# Reading the interface between a nanobody and a ferredoxin-type domain

The target, a 2Fe-2S ferredoxin-type domain-containing protein from a Gammaproteobacteria bacterium: MPRVIFKYSDRGSLECEVRPGETVLDAALDNAAPGIIGQCGGAATCLTCHCHVISWQGQLPAVEALEAEVLEYVYGQANDSRLACQIRVDATLSEIVVRPASRQI

The starting nanobody: EVQLVESGGGLVQTGDSLRLSCAASGSTFILSLMAWFRQAPGKQRELVARVNLFGGRKYADFAKVRFTISRDTAKQTVYLQMSSLRPEDTAVYYCAVQDADDWYWGQGTQVTVSS

Modelled complex:
């Protein structure tokens, strides 16, 4: 089972097993992870699922054009910024560790 | 602070239906996500279903056919219609909502399905 780990500076971490093909956003909402809202439901049209990728095992999906455009407007953008709804976990990405953005808007 | 009150649980027999309700109060915002989770004795809490503010829904695999989540935004209320209940559905069912980036939980309502 692929794993998504949410790391927090003030409350440790939350480890989630997810079904292959689900996203980091799915893991957050299915496990009630703090700090990720996902108002658009995964359509990559909102700014509320921003996270920082710390580490991974396997192949991290490339940033596609729509995601790249949205990332220009997220609060606290950094080189490790991704939208949680755009990162699918499966056999090629068996583990990912992210830190939800400290502020989504 | 968001406060949640669940109702509708109880003891039923295999094959019965139940409708759970959860009313939210205390938020000045429309809640971005409303959800039902459940926890059986000795097991981890698991998602049953969630619905976002645009009506998009997701169900756990065990719930896709037999359960329906809905929300009434005007009443800030989320419902779970459970049909064809089985003994393995026995659990405490929790209402959960996301207000901004925080999660709030109800106290839970027991659903017990006898064979």
């Amino acid at each position: 089972m692929p794993r998504v780990i949410f790391k927090y500076s003030d409350r440790g971490s939350l480890e989630c097993e997810v079904r292959p093909g689900e996203t980091v956003l799915d893991a957050a909402l299915d496990n009630a992870a703090p700090g990720i809202i996902g108002q658009c439901g995964g359509a990559a049209t909102c700014l509320t699922c921003h996270c920082h990728v710390i580490s991974w095992q396997g192949q991290l999906p490339a940033v596609e054009a729509l995601e790249a455009e949205v990332l220009e407007y997220v609060y606290g953008q950094a080189n490790d910024s991704r939208l949680a709804c755009q990162i699918r976990v499966d056999a090629t990405l068996s583990e990912i560790v992210v830190r939800p953005a400290s502020r989504q808007i | 602070e968001v406060q949640l009150v669940e109702s509708g649980g109880g003891l039923v027999q295999t094959g019965d239906s139940l409708r759970l309700s959860c009313a939210a109060s205390g938020s000045t915002f429309i809640l971005s996500l409303m959800a039902w989770f459940r926890q059986a004795p000795g097991k981890q809490r698991e998602l049953v279903a969630r619905v976002n503010l645009f009506g998009g829904r997701k169900y756990a695999d065990f719930a896709k056919v037999r359960f329906t989540i809905s929300r009434d935004t005007a009443k800030q209320t989320v419902y779970l219609q459970m049909s064809s209940l089985r003994p393995e559905d026995t659990a405490v069912y929790y209402c959960a909502v996301q207000d901004a980036d925080d999660w709030y939980w109800g106290q839970g309502t027991q659903v017990t399905v006898s064979s």

The site includes a helical patch on the target (D26, L29, D30), nearby charges (R11, R19, E22) and a loop running from A32 to G41. The binder initially meets the helix with CDR2 and framework residues, and the loop mainly with CDR3. Numbering is sequential along each chain, with no antibody scheme.

All structures and binding effects here are computed estimates that only experiments could confirm. Each mutant is built from, and compared with, the working design, meaning the best so far. Replacements always refer to the binder.

## L33V and F54I

Q: Claim: this mutant binds better than the starting design. Agree or disagree?

A: Disagree; predicted binding is about equal. In CDR1, valine rests against target L29 as leucine does. In CDR2, position 54 trades a glancing contact with target Q39 for one with C40. Both replacements preserve hydrophobic character, and neither is kept.

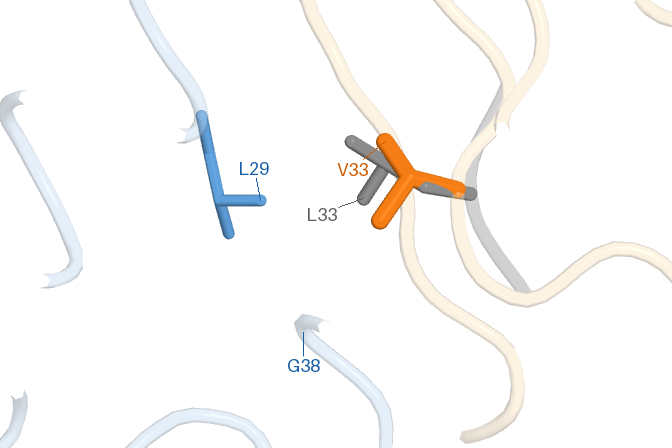
L33V near target L29 and G38, with the old side chain gray, the new one orange and target residues blue. Throughout, dashed lines are the polar contacts of just the one model drawn; a bond that most other predictions lack is treated as absent in the text.

## L33N and D101N

Q: Does this pair improve binding?

A: Yes, a predicted improvement. N33 still touches target L29, and its amide adds a hydrogen bond to the target's I37 backbone, which leucine cannot make. In CDR3, N101 keeps the backbone pairing with target G35, loses contact with I37 and bonds to the target's S102 backbone. Either new bond could help. This becomes the working design.

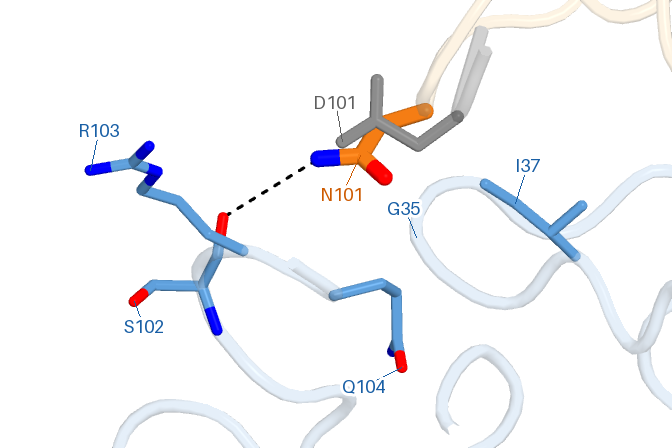
D101N beside target G35, I37 and S102.

## R57T, N101I and D102E

Q: Are these replacements deleterious to binding?

A: No, they are predicted to be advantageous, and all are carried forward. The contacts don't explain why. Position 57 in CDR2 has no lasting contact either way, I101 holds target G35 but drops the bond to S102, and E102 preserves the salt bridge to target R11.

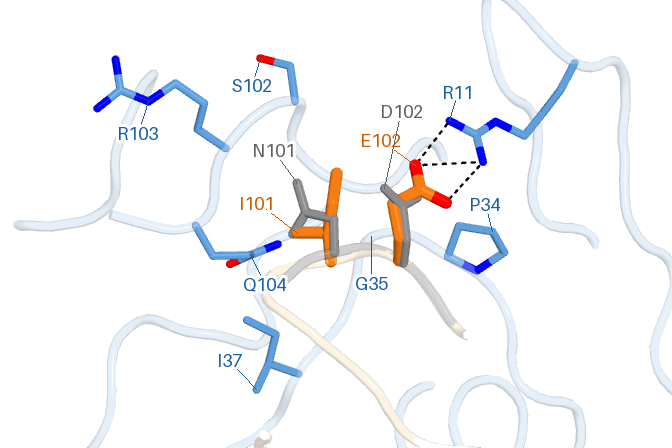
N101I and D102E near target R11, G35 and S102.

## Q98I and W103I

Q: How does this CDR3 pair alter recognition of the target?

A: Predicted recognition worsens greatly. Q98 hydrogen-bonds to the target's I36 backbone, while W103 covers target L29 and A32 and bonds to the A33 backbone. Isoleucine side chains cannot make these bonds, and the binder's I101 also loses target G35. Added nonpolar contacts apparently don't compensate.

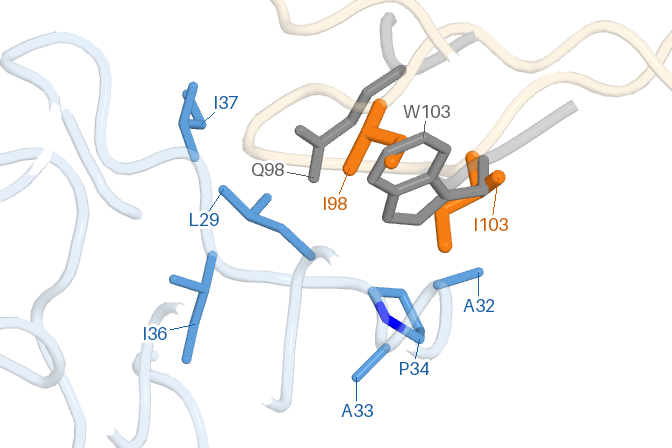
Q98I and W103I beside target L29, A32, A33 and I36.

## S32K, L53T and E102D

Q: Do these replacements make the association less stable?

A: No, modelled stability is about the same. In place of faint contacts, K32 in CDR1 leans on target I37 and T53 in CDR2 hydrogen-bonds to target Q39. D102 still pairs with target R11. The extra contacts bring no net gain, so the working design stays.

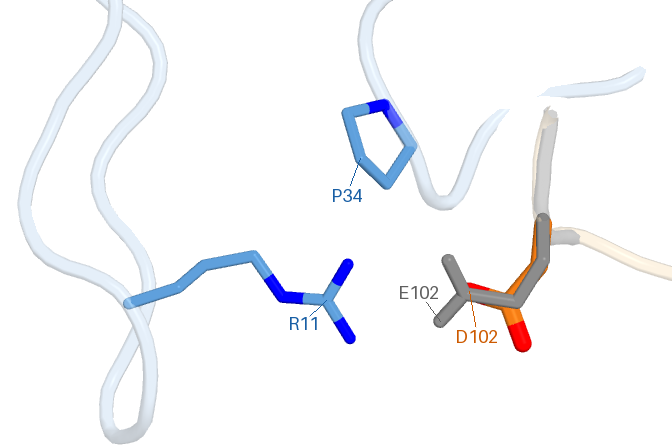
E102D near target R11 and P34.

## R50K and L53D

Q: In which direction, if any, does this CDR2 pair move binding?

A: Sharply downward, by prediction. R50 forms salt bridges with target D26 and D30 and lies against L29, whereas L53 only grazes target Q39. The mutant has no reliable modelled placement. Lysine may not reproduce arginine's broad hydrogen-bonding head, though the new acid could also be responsible.

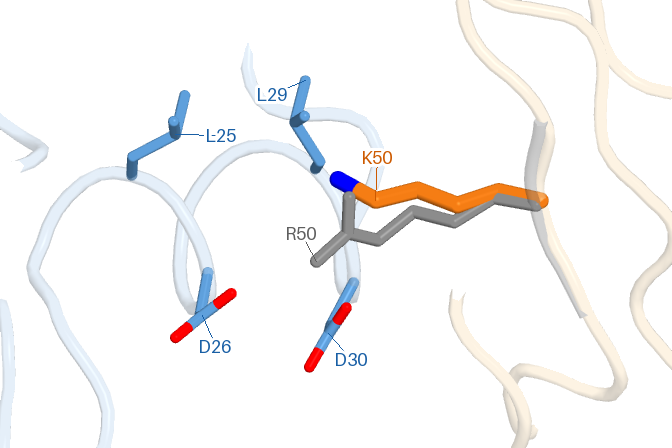
R50K, laid onto the earlier design's pose, near target D26, L29 and D30.

## N33V and W103L

Q: Claim: this mutant binds better than the working design. Agree or disagree?

A: Disagree; it is predicted to bind far worse. V33 loses the bond to the target's I37 backbone and only brushes L29. L103 keeps target A32 but gives up L29 and the A33 backbone bond. As with the isoleucine pair, removing hydrogen-bond donors plausibly loosens the hold on the loop.

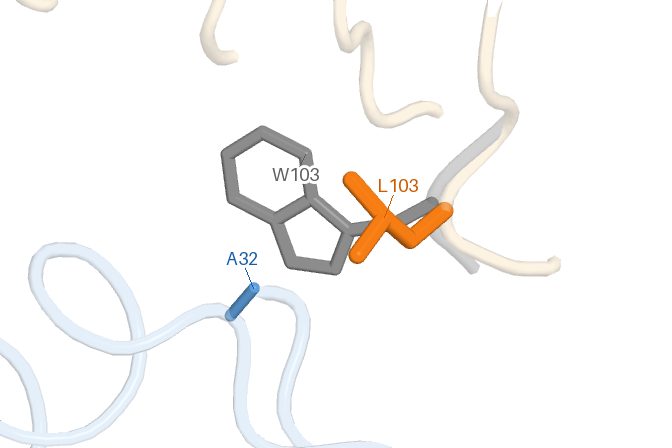
W103L beside target A32, with the old binder laid onto the new pose.

## N33Y, R50I and N52Q

Q: Does this mutant represent an improvement in binding?

A: No, a large predicted regression. Y33 bonds to the backbone of target I37 and now G38, while position 52 in CDR2 stays marginal. I50 still touches target L29 but cannot pair with D26 or D30, which probably outweighs anything gained.

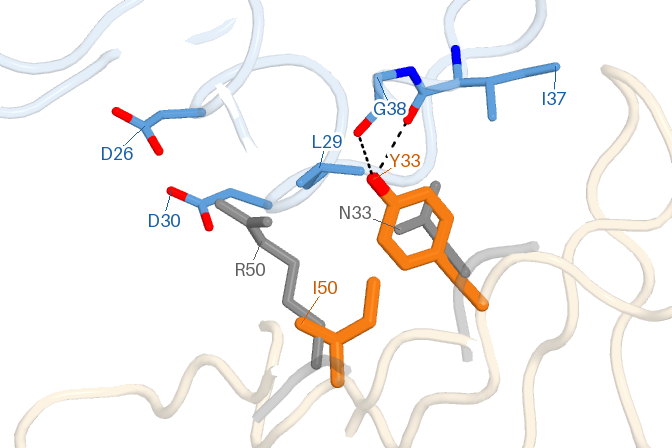
N33Y and R50I among target D26, L29, D30, I37 and G38.

## N33I and N52D

Q: Is this pair deleterious to binding?

A: Yes, predicted binding is worse. I33 retains target L29 but loses the I37 backbone bond, and D52 only skims target G41. The binder's K58 also lets go of target D26, and its I101 loses the G35 backbone bond. This suggests that position 33 benefits from a polar group.

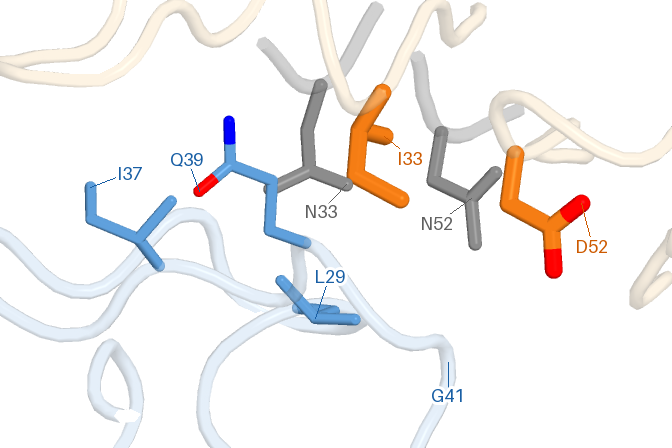
N33I and N52D near target L29, I37, Q39 and G41.

## S32W and R50I

Q: How do these replacements alter recognition?

A: Predicted recognition becomes much worse, with no convincing bound arrangement. Tryptophan adds bulk where serine lightly touches target I37 and Q39, and isoleucine removes the charge facing target D26 and D30. The earlier R50I mutant makes that lost charge the likelier cause.

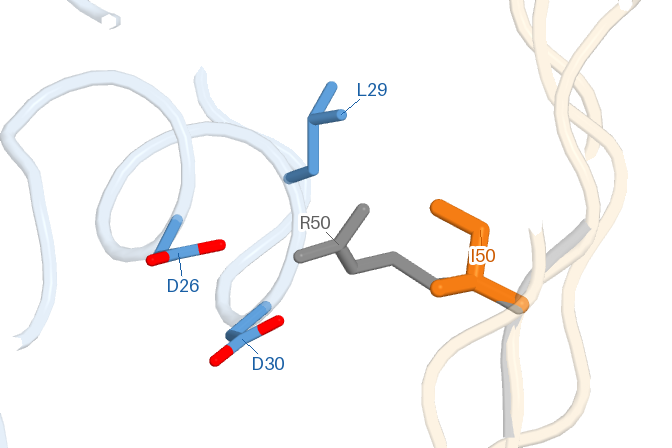
R50I, laid onto the earlier design's pose, near target D26, L29 and D30.

## R50Y and Q98V

Q: Does this pair make the association less stable?

A: Yes, far less stable in the prediction, and the binder cannot be placed with confidence. Tyrosine has no positive charge for target D26 and D30, and valine has no amide for the target's I36 backbone. Either loss could matter.

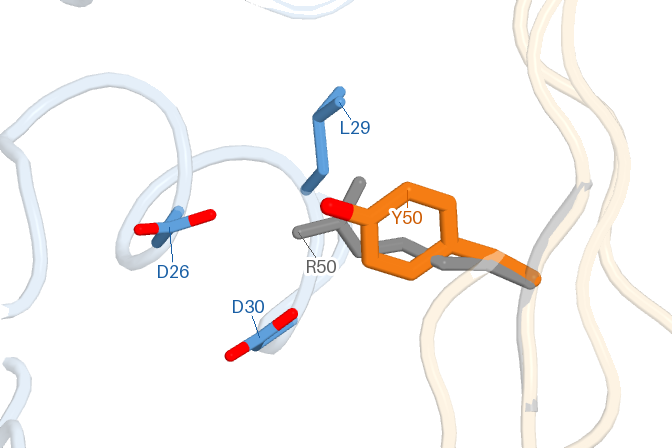
R50Y, laid onto the earlier design's pose, near target D26, L29 and D30.

## S32Y and N52D

Q: Which way, if any, does binding move with this pair?

A: Predicted binding hardly moves. Y32 spreads across target I37, Q39 and I105, well beyond serine's reach. Meanwhile D52 makes no lasting contact, and the binder's Q98 and I101 sit less snugly on the target loop. Gains and losses may cancel, and neither replacement is kept.

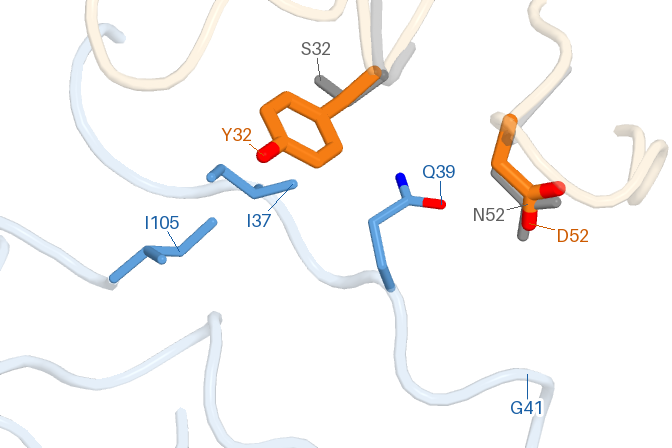
S32Y and N52D near target I37, Q39, G41 and I105.

## K58D and Q98M

Q: Claim: this mutant outperforms the working design. Agree or disagree?

A: Disagree; predicted binding is far worse. K58 in CDR2 forms salt bridges with target E22, D26 and D30. Aspartate instead puts negative charge near D26 and D30, presumably repelling them. M98 keeps touching target I37 but forfeits the I36 backbone bond.

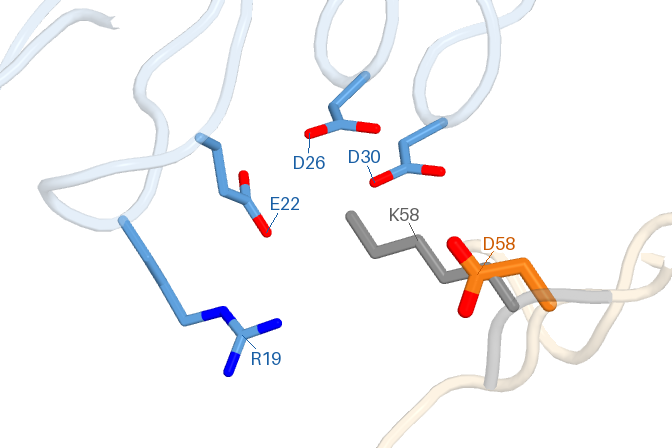
K58D near target R19, E22, D26 and D30.

## R50L and I101L

Q: Do these replacements improve binding?

A: No, a major predicted regression, and the binder shifts position. L101 preserves the backbone bond to target G35, though it fits less closely. L50 touches target L29 but loses the salt bridges to D26 and D30. Nonpolar contact alone again seems insufficient here.

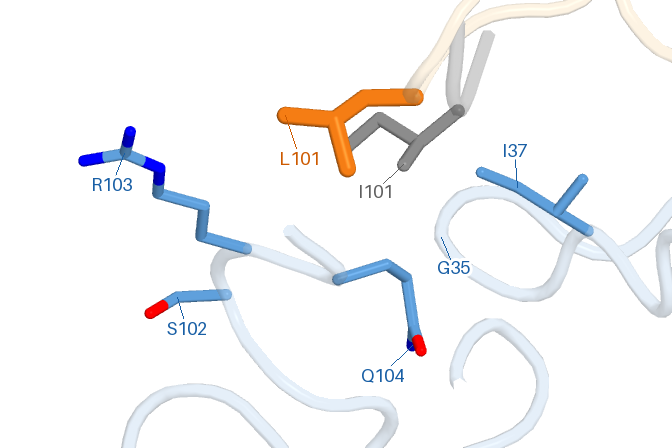
I101L beside target G35, I37 and S102.

## S32D, F54E and K58L

Q: Is this combination deleterious to binding?

A: Yes, it is predicted to be deleterious. D32 gains contact with target I37 and a hydrogen bond to Q39, but E54 touches Q39 much less than phenylalanine does. L58 abandons the salt bridges to target E22, D26 and D30, a likely cost.

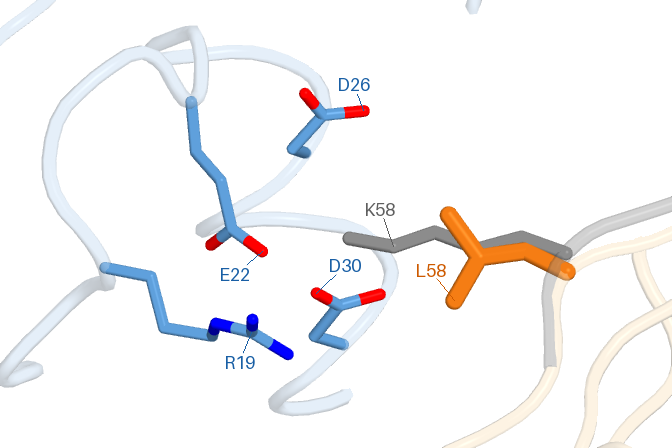
K58L near target R19, E22, D26 and D30.

## S32Y and F54Y

Q: How does this pair alter recognition?

A: Predicted recognition improves, and this becomes the working design. Y32 again covers target I37, Q39 and I105, now also bonding to Q39 through its own backbone. Y54 keeps an aromatic ring against Q39. Since S32Y brings no gain alongside N52D, its benefit may depend on its partner, or F54Y may contribute itself.

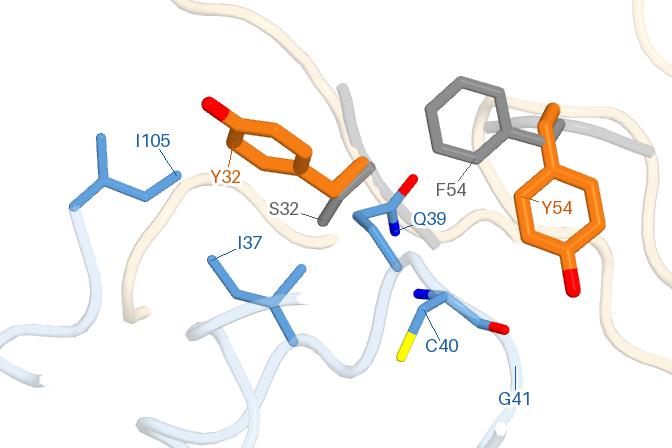
S32Y and F54Y around target I37, Q39 and I105.

## G56R, D99R and A100G

Q: Do these replacements make the association less stable?

A: Yes, modelled stability falls. R56 in CDR2 makes new contact with target G41. In CDR3, R99 loses aspartate's slight touch on target I37, while G100 stays marginal. Elsewhere, the binder's Y32 loses target I105 and its W103 loses target L29.

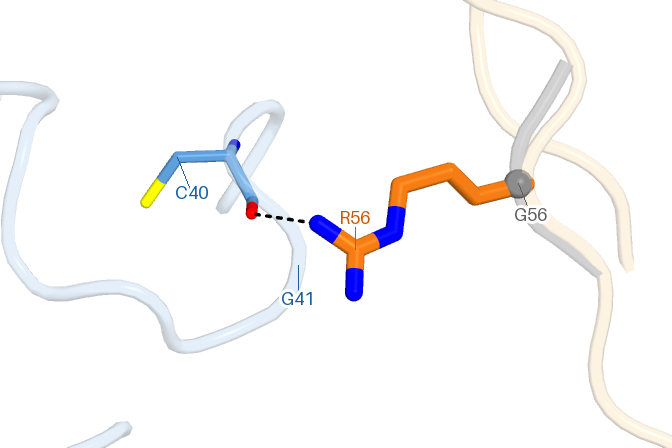
G56R beside target C40 and G41.

## L53S, G56R and A100G

Q: In which direction, if any, does this mutant move binding?

A: There is no clear predicted change, so the working design stays. S53 loses the bond from its backbone to target Q39, R56 reaches target G41, and G100 remains peripheral. The surrounding contacts shift just as in the previous mutant, which points to D99R as the liability there, though the contacts don't show why.

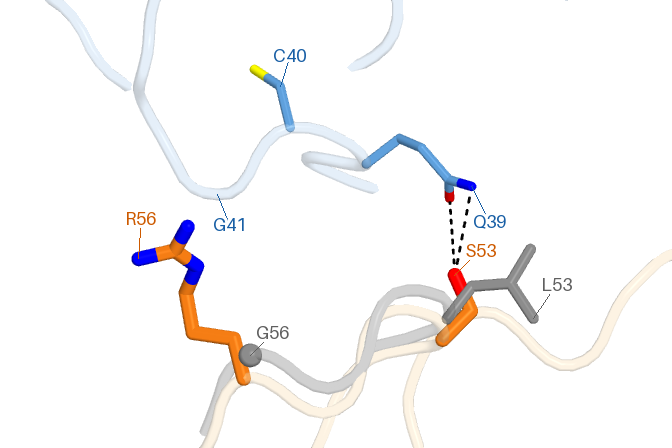
G56R and L53S near target Q39, C40 and G41.

## Y54W, K58D and E102D

Q: Claim: this mutant is a better binder than the working design. Agree or disagree?

A: Disagree; it is predicted to bind far worse. W54 maintains contact with target Q39, and D102 still pairs with target R11. D58 again swaps salt bridges for like charges near target D26 and D30, making it the leading suspect.

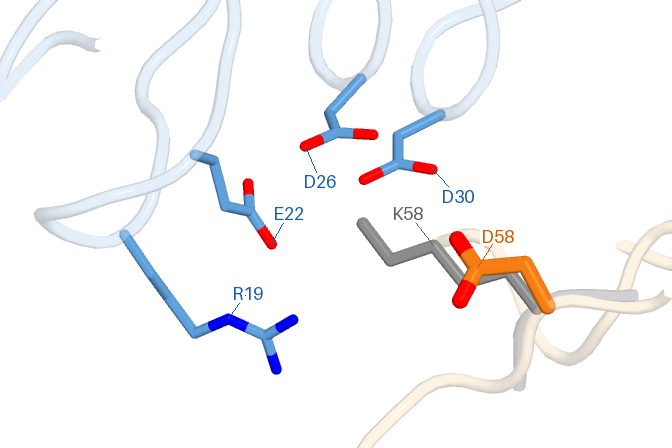
K58D facing target E22, D26 and D30, with R19 nearby.

## What this target wants from a binder

The best design is the S32Y and F54Y mutant, which also carries L33N, R57T, D101I and D102E relative to the start. It is predicted to bind far better than the starting nanobody, with a confidently modelled interface.

Its sequence: EVQLVESGGGLVQTGDSLRLSCAASGSTFILYNMAWFRQAPGKQRELVARVNLYGGTKYADFAKVRFTISRDTAKQTVYLQMSSLRPEDTAVYYCAVQDAIEWYWGQGTQVTVSS

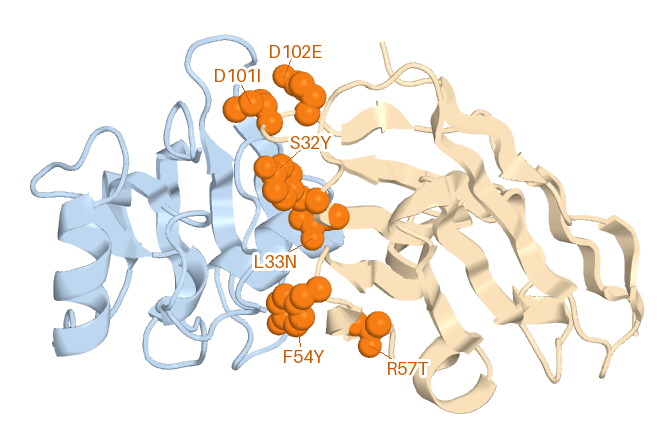
The final complex, with the target pale blue, the binder pale orange and side chains that differ from the start as orange spheres.

The predictions favor positive charge against the target's acidic patch: binder R50 for D26 and D30, and K58 for these and E22. Every mutant replacing either fares worse, even with lysine at 50, although each also carries other replacements. Binder F37 and L47 sit against target D30, while the acids D61 and E102 meet target R19 and R11.

Along the target loop, the predictions favor side chains that bond to exposed backbone: binder N33 for I37, Q98 for I36 and W103 for A33. W103 also covers target L29 and, with W105, target A32. Binder position 101 pairs with target G35 through its backbone and accepts varied side chains. Near target Q39, tyrosines at 32 and 54 are favored together.

The changes to avoid, on these predictions, are removing the positive charge at 50 or 58, placing an acid at 58, and trading N33, Q98 or W103 for purely hydrophobic side chains.